User: The target is a TfoX N-terminal domain-containing protein, or one domain of it: MAPAVYNPGHKAVLDDLLLALPGVEPGKMFGYPAYYVKGKLFACVYENGVGIKVPAAMAAKRAGQPGITWFVPLGRRQMKEWIRIDRDTSEEYRNDKEIFSAAIAYVSTLAK

The starting binder is a nanobody: QVQLVESGGGSVQAGGSLRLSCAASGYTLSDAAVGWFRQAPGKEREGVAALVDDLGWTYYADSVKGRFTVSLDNAKNTVYLQMNSLKPEDTALYYCAATAPGSDNSGPFADYDYWGQGTQVTVSA

Co-folded model of the target and the binder:
């Protein structure tokens, strides 16, 4: 099996941005950096982008905006609640705070 | 307390099909990594298929790719392994496994926390 490929710069920025938030814990899923709140996965660093779980209505609104597409990693199945955000530089993810906040709020309602 | 209970094993002739089930209690499988493993007599346990259903992520060992399909029924909290075109070398004790809540794994077949008891699959020539 090939190792997980991800952008370490993106991971560094997301670590700085997300781990300062209450209840956010880091980890890995299939070797990709992952972020959890209350044990629920809400974001991961994947290849040169970032996957984020948001309510399906928000995902549908955001998909197609600049740098935002549906997140379809390893498999071919499109997930209604997962988007992929690509930015030219790692620091630009700091401009996506509202999306990350929405993801955290959403998955926090799914606890248990 | 988390329990994983496999079922669906049995004997089948080469070329046949079987579907294994792994029902989970005390734990929601959809956002966990879930894996199927197998161990033949005298061999080390090996990964077969893995799934993170919430992400739509699947991964298959090369030896089963194209023949086996892993899936999850969220309503039943049950993961399946559909095994088609079975070969004698698929004969093994099959286990399902899952990562703990908020836990992680370094690869599709590494660092699993919960394990079932296994179900035997025997494929005759």
């Amino acid at each position: 099996m090939a190792p997980a490929v991800y952008n370490p710069g993106h991971k560094a920025v997301l670590d700085d941005l997300l781990l300062a938030l209450p209840g956010v814990e880091p980890g890995k899923m299939f070797g990709y950096p992952a972020y959890y709140v209350k044990g629920k996965l809400f974001a991961c660093v994947y290849e040169n982008g970032v996957g984020i779980k948001v309510p399906a209505a928000m995902a549908a609104k955001r998909a197609g905006q600049p740098g935002i597409t549906w997140f379809v990693p390893l498999g071919r199945r499109q997930m209604k609640e997962w988007i992929r955000i690509d930015r030219d530089t790692s620091e630009e993810y700091r401009n996506d705070k509202e999306i990350f906040s929405a993801a955290i709020a959403y998955v926090s309602t799914l606890a248990k | 307390q988390v329990q994983l209970v496999e079922s669906g094993g049995g004997s089948v002739q080469a070329g046949g099909s079987l579907r294994l089930s792994c029902a989970a209690s005390g734990y929601t499988l959809s956002d966990a990594a879930v894996g199927w493993f197998r161990q033949a007599p005298g061999k080390e346990r090996e990964g077969v298929a893995a799934l993170v259903d919430d992400l739509g992520w699947t991964y298959y060992a090369d030896s089963v790719k194209g023949r086996f399909t892993v899936s999850l029924d969220n309503a039943k909290n049950t993961v399946y392994l559909q095994m088609n075109s079975l070969k004698p070398e698929d004969t093994a004790l099959y286990y399902c496994a899952a990562t703990a809540p908020g836990s992680d794994n370094s690869g599709p077949f590494a660092d699993y926390d919960y394990w079932g008891q296994g179900t035997q699959v025997t494929v005759s020539a």

How does it sit?

Model: All structures and binding outcomes here come from computer prediction rather than measurement. Numbering runs sequentially along each chain, without an antibody scheme.

The binder's CDR2 covers a hydrophobic patch: Trp57 lies against the target's Met29, Phe30, Tyr32, Phe71, Pro73 and Leu74, and Leu55 against Leu41 and Trp82. The binder's Asp31, Asp53 and Asp54 form salt bridges with Lys40, Arg77 and Lys53, respectively. CDR3 hydrogen-bonds to the target backbone around Lys28 to Gly31. Each mutant is compared with the template, the best design so far.

User: What about D31Y with L55M? Asp31 pairs with the target's Lys40, and Leu55 touches Leu41 and Trp82.

Model: This mutant is predicted to bind better and becomes the template. Tyr31 trades the salt bridge for packing against Lys40, while Met55 also reaches the target's Phe71. Flexible methionine may fill the patch better, though either substitution could be responsible.

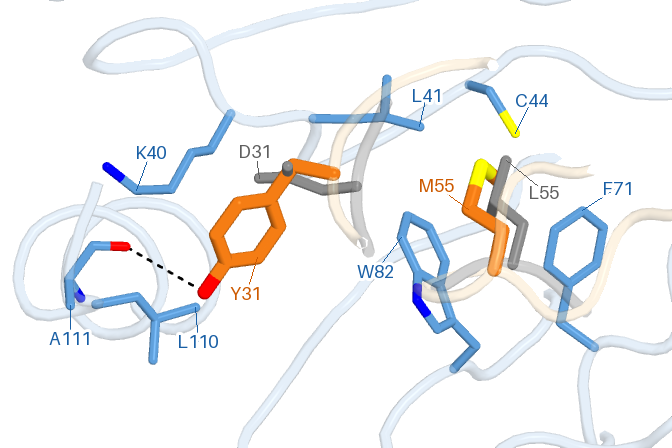
D31Y and L55M near the target's Lys40, Leu41, Phe71 and Trp82, with old side chains gray, new ones orange and target residues blue. Each close-up shows one of several predicted models, with close polar atoms joined by dashes; only those that persist from model to model count as bonds in the text.

User: And T28S with T58H? Thr28 hydrogen-bonds to the backbone of the target's Lys112, and Thr58 grazes Leu74 and Arg76.

Model: Predicted binding is about the same, so the template stays. Ser28 merely brushes Lys112, and His58 Leu74, while the binder's Ser103 gains backbone hydrogen bonds. Both positions seem peripheral.

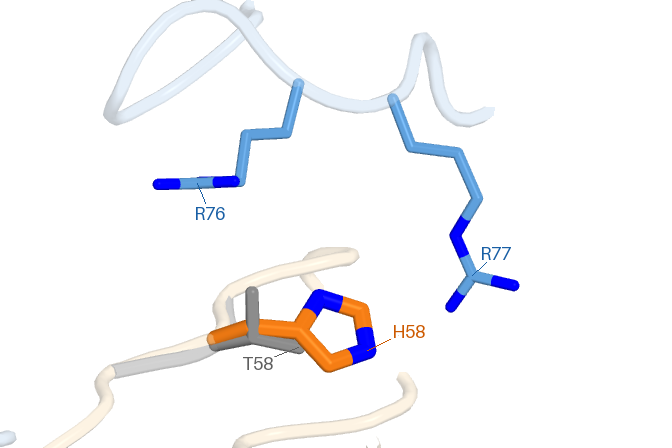
T58H beside the target's Arg76 and Arg77.

User: L51V with M55R? Leu51 hardly reaches the target's Phe30, and Met55 rests on Leu41, Phe71 and Trp82.

Model: The pair is computed to be highly unfavorable, with no reliable binding pose. Burying a charge in that hydrophobic patch is a plausible cause, but Val51 may contribute.

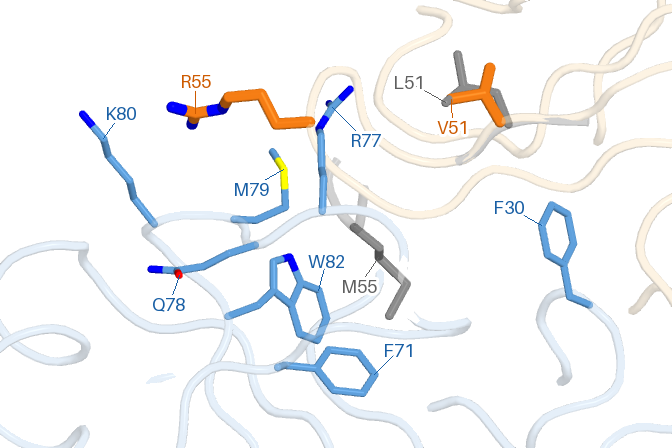
L51V and M55R overlaid on the template's pose, near the target's Phe30, Phe71 and Trp82.

User: What of M55L with G56W? Met55 sits in that same patch, and Gly56 skims the target's Arg76, Arg77 and Met79.

Model: The mutant is predicted to bind worse. Leu55 keeps the same partners and Trp56 leans on Arg77 and Met79, but the binder's Asp53 loses its salt bridge. Tryptophan may disturb the loop, though its effect is mixed with the return to leucine.

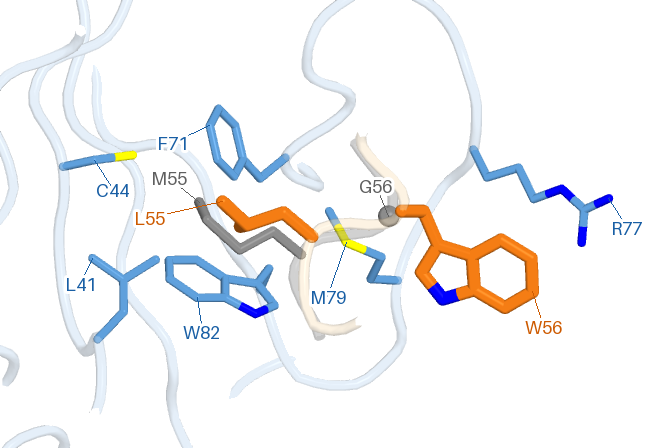
M55L and G56W among the target's Leu41, Phe71, Arg77, Met79 and Trp82.

User: How does P108W fare? Pro108 lies against the target's Met1 and Phe30.

Model: It is computed to be unfavorable. Trp108 keeps both partners and adds Leu74, so its contacts don't explain the decline. Proline's rigidity may help shape CDR3.

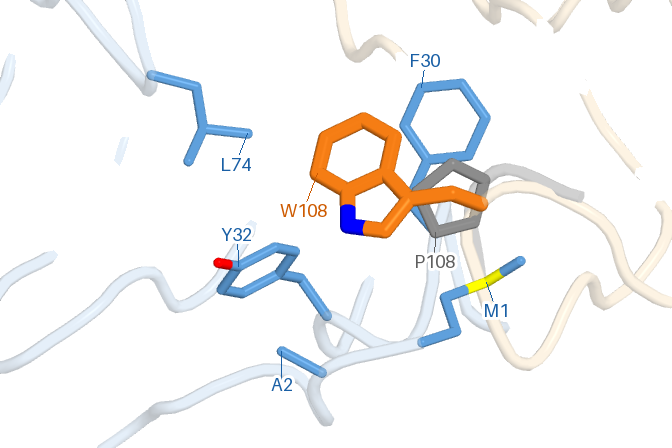
P108W near the target's Met1, Phe30 and Leu74.

User: A50Y with F109Y? Ala50 touches the target's Phe30, and Phe109 its Met1.

Model: Binding is predicted to be far worse, and the model finds no convincing placement. Tyrosine may be too large for alanine's space beside Phe30, but the hydroxyl added at 109 could also matter.

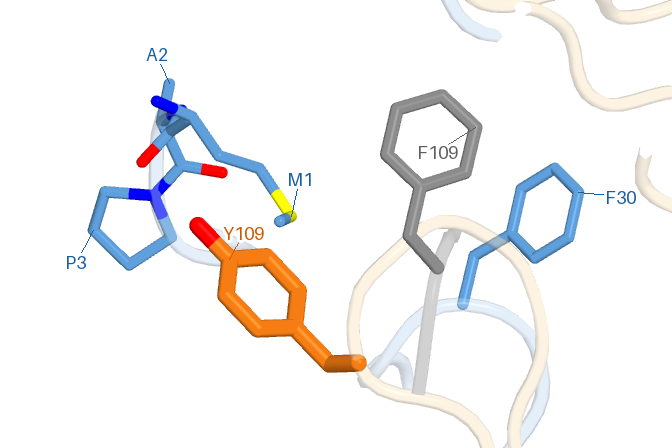
F109Y overlaid on the template's pose, near the target's Met1 and Phe30.

User: What if F109Y comes with G56Y? Phe109 contacts the target's Met1, and Gly56 sits lightly by Arg76, Arg77 and Met79.

Model: This too is computed to be strongly unfavorable, leaving the pose uncertain. The shared Tyr109 is a suspect, but so is the loss of glycine.

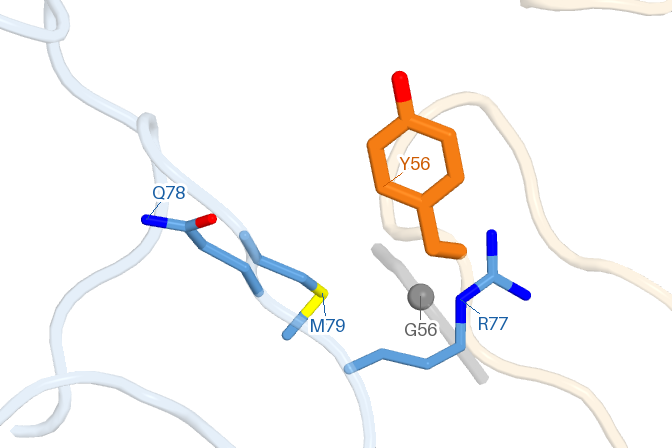
G56Y beside the target's Arg77, Gln78 and Met79.

User: M55F alone? Met55 nestles against the target's Leu41, Phe71 and Trp82.

Model: Phenylalanine is predicted to bind much worse. It additionally reaches Cys44 and Pro73, but the binder's Gly102 loses its backbone hydrogen bond to the target's Gly39. The rigid ring may shift the binder enough to loosen CDR3.

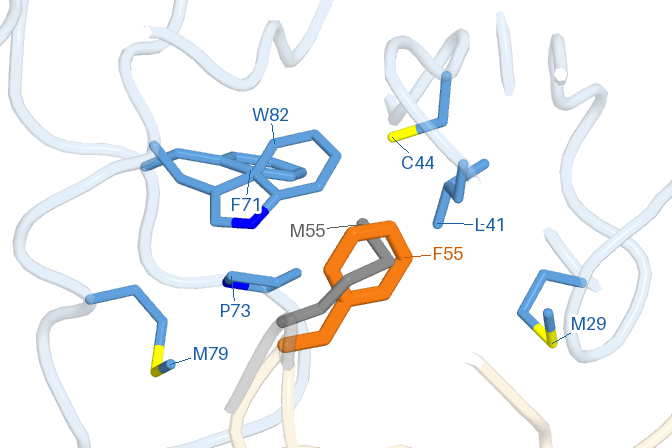
M55F among the target's Leu41, Cys44, Phe71, Pro73 and Trp82.

User: And G56A, at the glycine that brushes the target's Arg76, Arg77 and Met79?

Model: The computed effect is highly unfavorable, although Ala56 settles against Arg77 and Met79. Since the tryptophan mutant suffers less, bulk alone is a poor explanation. The turn may need a backbone shape that glycine adopts most easily.

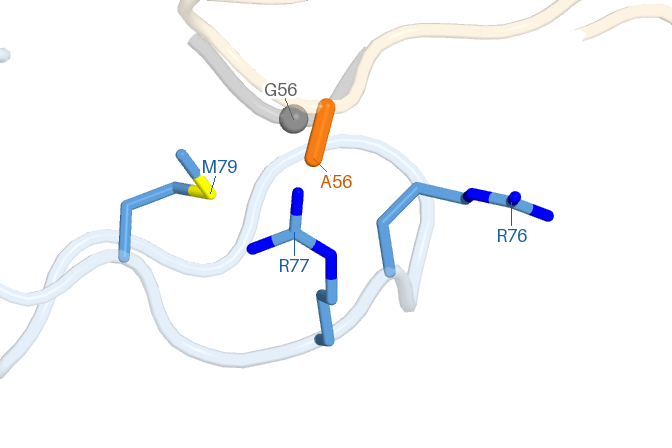
G56A beside the target's Arg76, Arg77 and Met79.

User: W57N? In this template, Trp57 contacts the target's Met29, Phe30, Tyr32, Tyr46, Phe71 and Pro73.

Model: This mutant is predicted to bind far worse, with no dependable pose. Small, polar asparagine probably cannot replace the broad ring covering that hydrophobic surface.

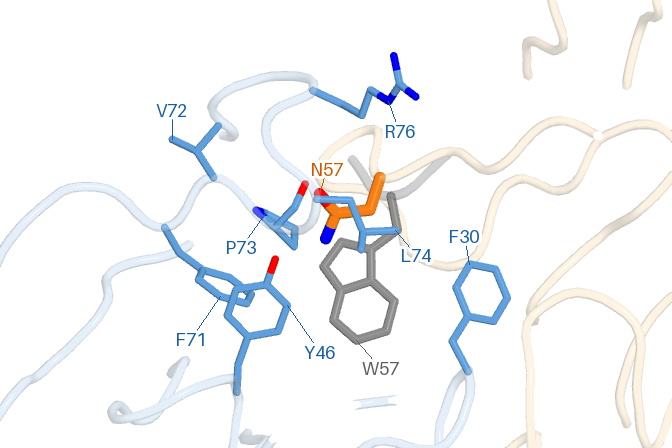
W57N overlaid on the template's pose, near the target's Phe30, Tyr46, Phe71 and Pro73.

User: V52N? Val52 rests on the target's Met29 and Phe30.

Model: The substitution is computed to be favorable and joins the template. Asn52 keeps both partners. The binder's Asp54 gains a hydrogen bond to the target's Trp82, while Asp53 loses its salt bridge. Asparagine may support the CDR2 turn, but the contacts offer no clear explanation.

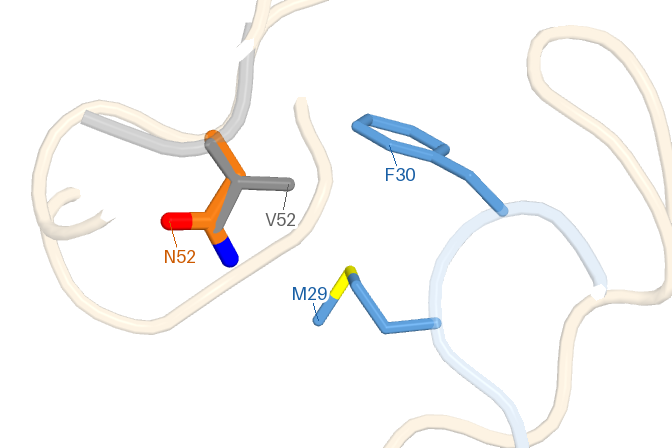
V52N beside the target's Met29 and Phe30.

User: Y31D with S103I? Tyr31 lies on the target's Lys40 and Leu110. Ser103 makes backbone hydrogen bonds with Lys28 and Tyr36, and nestles against the latter.

Model: Together they are predicted to bind much worse. Asp31 regains the Lys40 salt bridge, but Ile103 has no lasting target contact, and the binder's Gly102 loses its bond to Gly39. Branched isoleucine may dislodge CDR3, and the lost packing at 31 may also count.

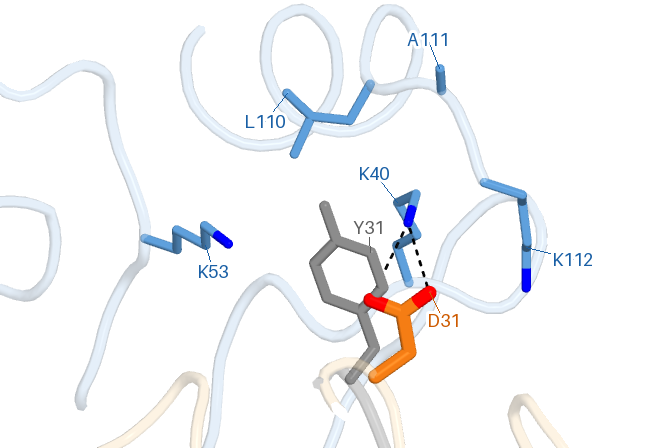
Y31D near the target's Lys40, Lys53 and Leu110.

User: Y31M with D104N? Tyr31 touches the target's Lys40 and Leu110, and Asp104 hydrogen-bonds to the Lys28 backbone.

Model: Better binding is predicted, and both substitutions enter the template. Met31 keeps its partners and adds the target's Lys53, while Asn104 preserves the backbone bonds. Methionine may suit the lysines' hydrocarbon stems, though removing the charge at 104 could equally help.

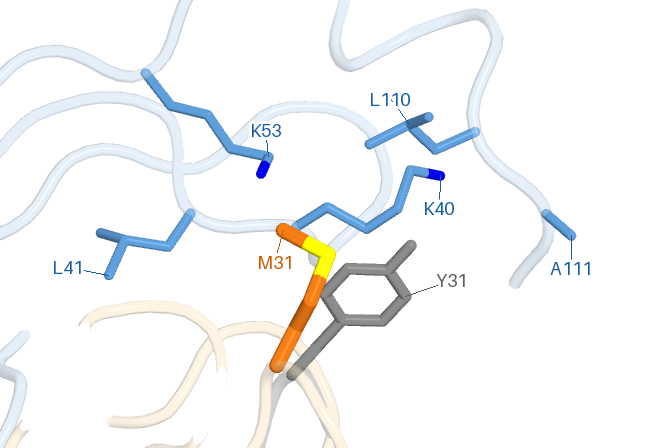
Y31M among the target's Lys40, Lys53 and Leu110.

User: A32W with F109M? Ala32 only grazes the target's Met29, and Phe109 rests on Met1.

Model: The combination is computed to be very unfavorable. Both new residues keep the old contacts, yet the binder's Ser103 loses its hold on Lys28 and Tyr36. Either substitution might reshape CDR3 indirectly.

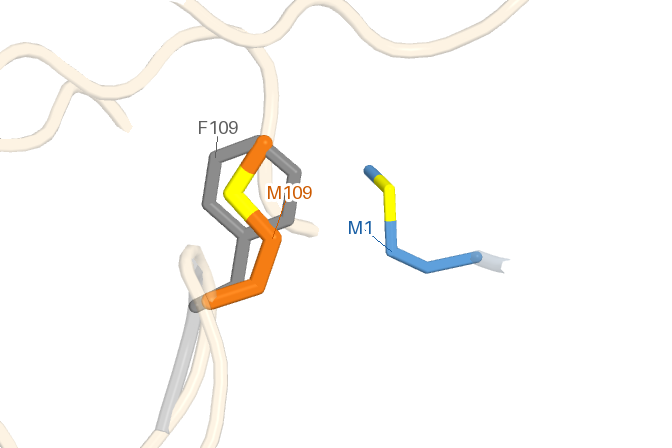
F109M beside the target's Met1.

User: S103F with P108F? Ser103 bonds with the target's Lys28 and Tyr36, and Pro108 touches Met1 and Phe30.

Model: This mutant is predicted to bind worse. Phe103 loses the hydrogen bonds and scarcely meets Tyr36, while Phe108 adds Leu74. As with Trp108, reaching Leu74 brings no net gain, perhaps because CDR3 fits best with compact residues at these positions.

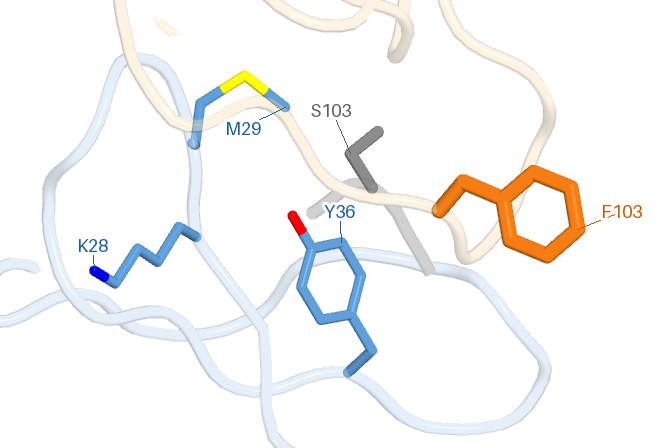
S103F near the target's Lys28, Met29 and Tyr36.

User: D53N? In this template, Asp53 again forms a salt bridge with the target's Arg77.

Model: It is computed to be roughly neutral and is not carried forward. Asn53 hydrogen-bonds to Arg77, suggesting that an uncharged polar partner suffices.

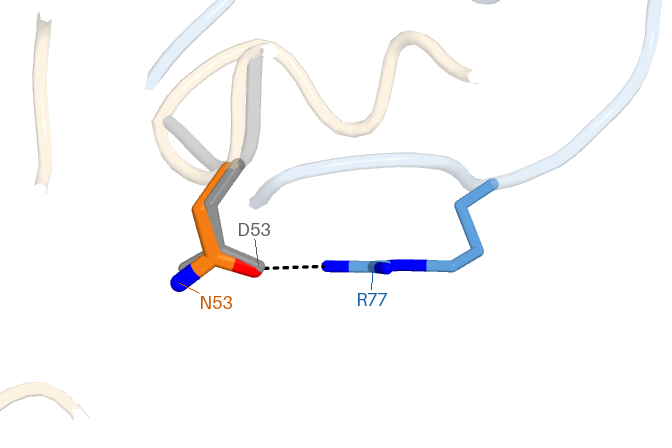
D53N beside the target's Arg77.

User: G102D with F109T? Gly102 makes a backbone hydrogen bond with the target's Gly39, and Phe109 contacts Met1.

Model: The pair is predicted to bind far worse, and no trustworthy pose emerges. A side chain at 102 could obstruct the close backbone approach, or threonine could leave a gap where the ring sits.

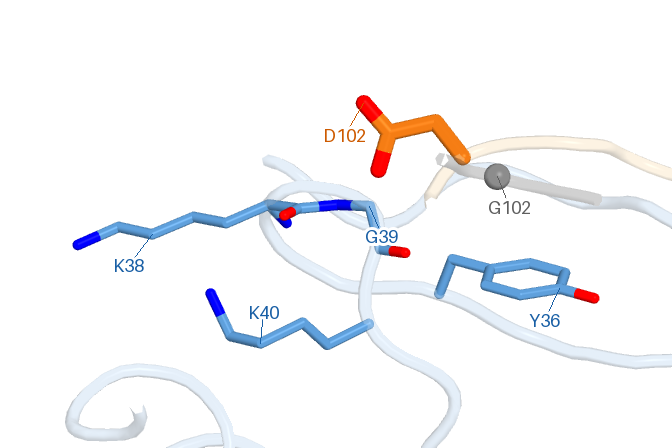
G102D overlaid on the template's pose, near the target's Tyr36, Gly39 and Lys40.

User: D54S? Asp54 forms a salt bridge with the target's Lys53 and a hydrogen bond with Trp82, and lies near the like-charged Glu81.

Model: Serine is computed to be highly unfavorable, with the binder's placement unresolved. Pairing with Lys53 and Trp82 probably outweighs any repulsion from Glu81.

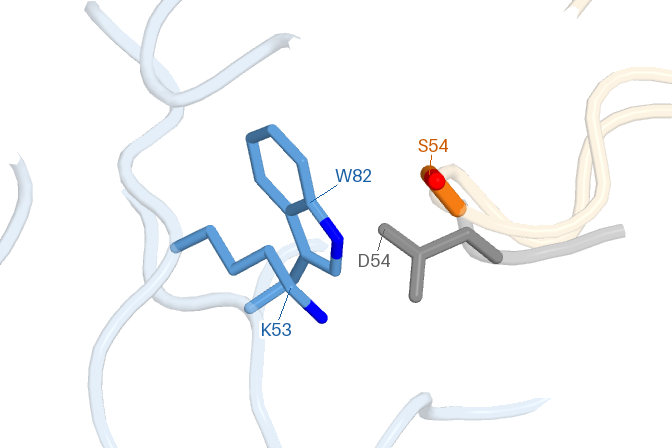
D54S overlaid on the template's pose, near the target's Lys53 and Trp82.

User: Which design is best overall?

Model: The one carrying D31M, V52N, L55M and D104N is predicted to bind far better than the start, with a confidently modelled interface: QVQLVESGGGSVQAGGSLRLSCAASGYTLSMAAVGWFRQAPGKEREGVAALNDDMGWTYYADSVKGRFTVSLDNAKNTVYLQMNSLKPEDTALYYCAATAPGSNNSGPFADYDYWGQGTQVTVSA

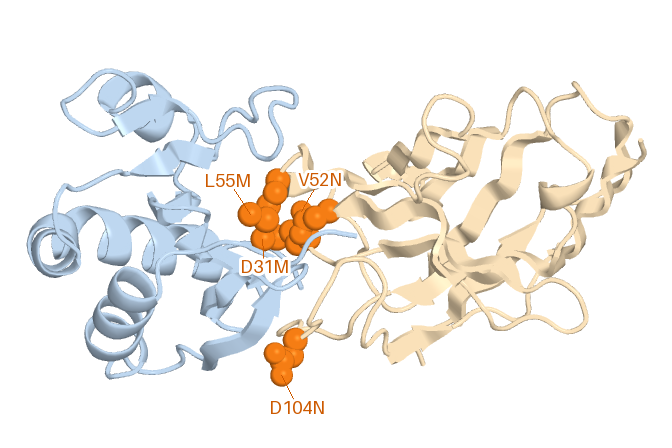
The final complex, with the target pale blue, the binder pale orange and side chains differing from the start as orange spheres.

User: So what does this target want from a binder?

Model: The predictions favor a CDR2 with tryptophan at 57 over the target's Phe30 patch, flexible methionine at 55 against Leu41, Phe71 and Trp82, and aspartate at 54 facing Lys53. Glycine at 56 and asparagine at 52 complete the loop, while 53 accepts aspartate or asparagine.

In CDR3, they favor backbone hydrogen bonds from Gly102, Ser103, Asn104 and Asn105 to the target's edge at Lys28 to Gly31, Tyr36 and Gly39, with Pro108 and Phe109 against Met1. Hydrophobic packing at 31 also looks useful. The evidence for 31, 102 to 104, 109 and methionine's gain at 55 comes from paired substitutions, so it is less certain.

They disfavor a side chain at 56, a rigid ring at 55 or 108, a small polar residue at 57, losing the acid at 54, and probably charge at 55 or bulk at 50 and 103. Extra contacts alone do not ensure better predicted binding.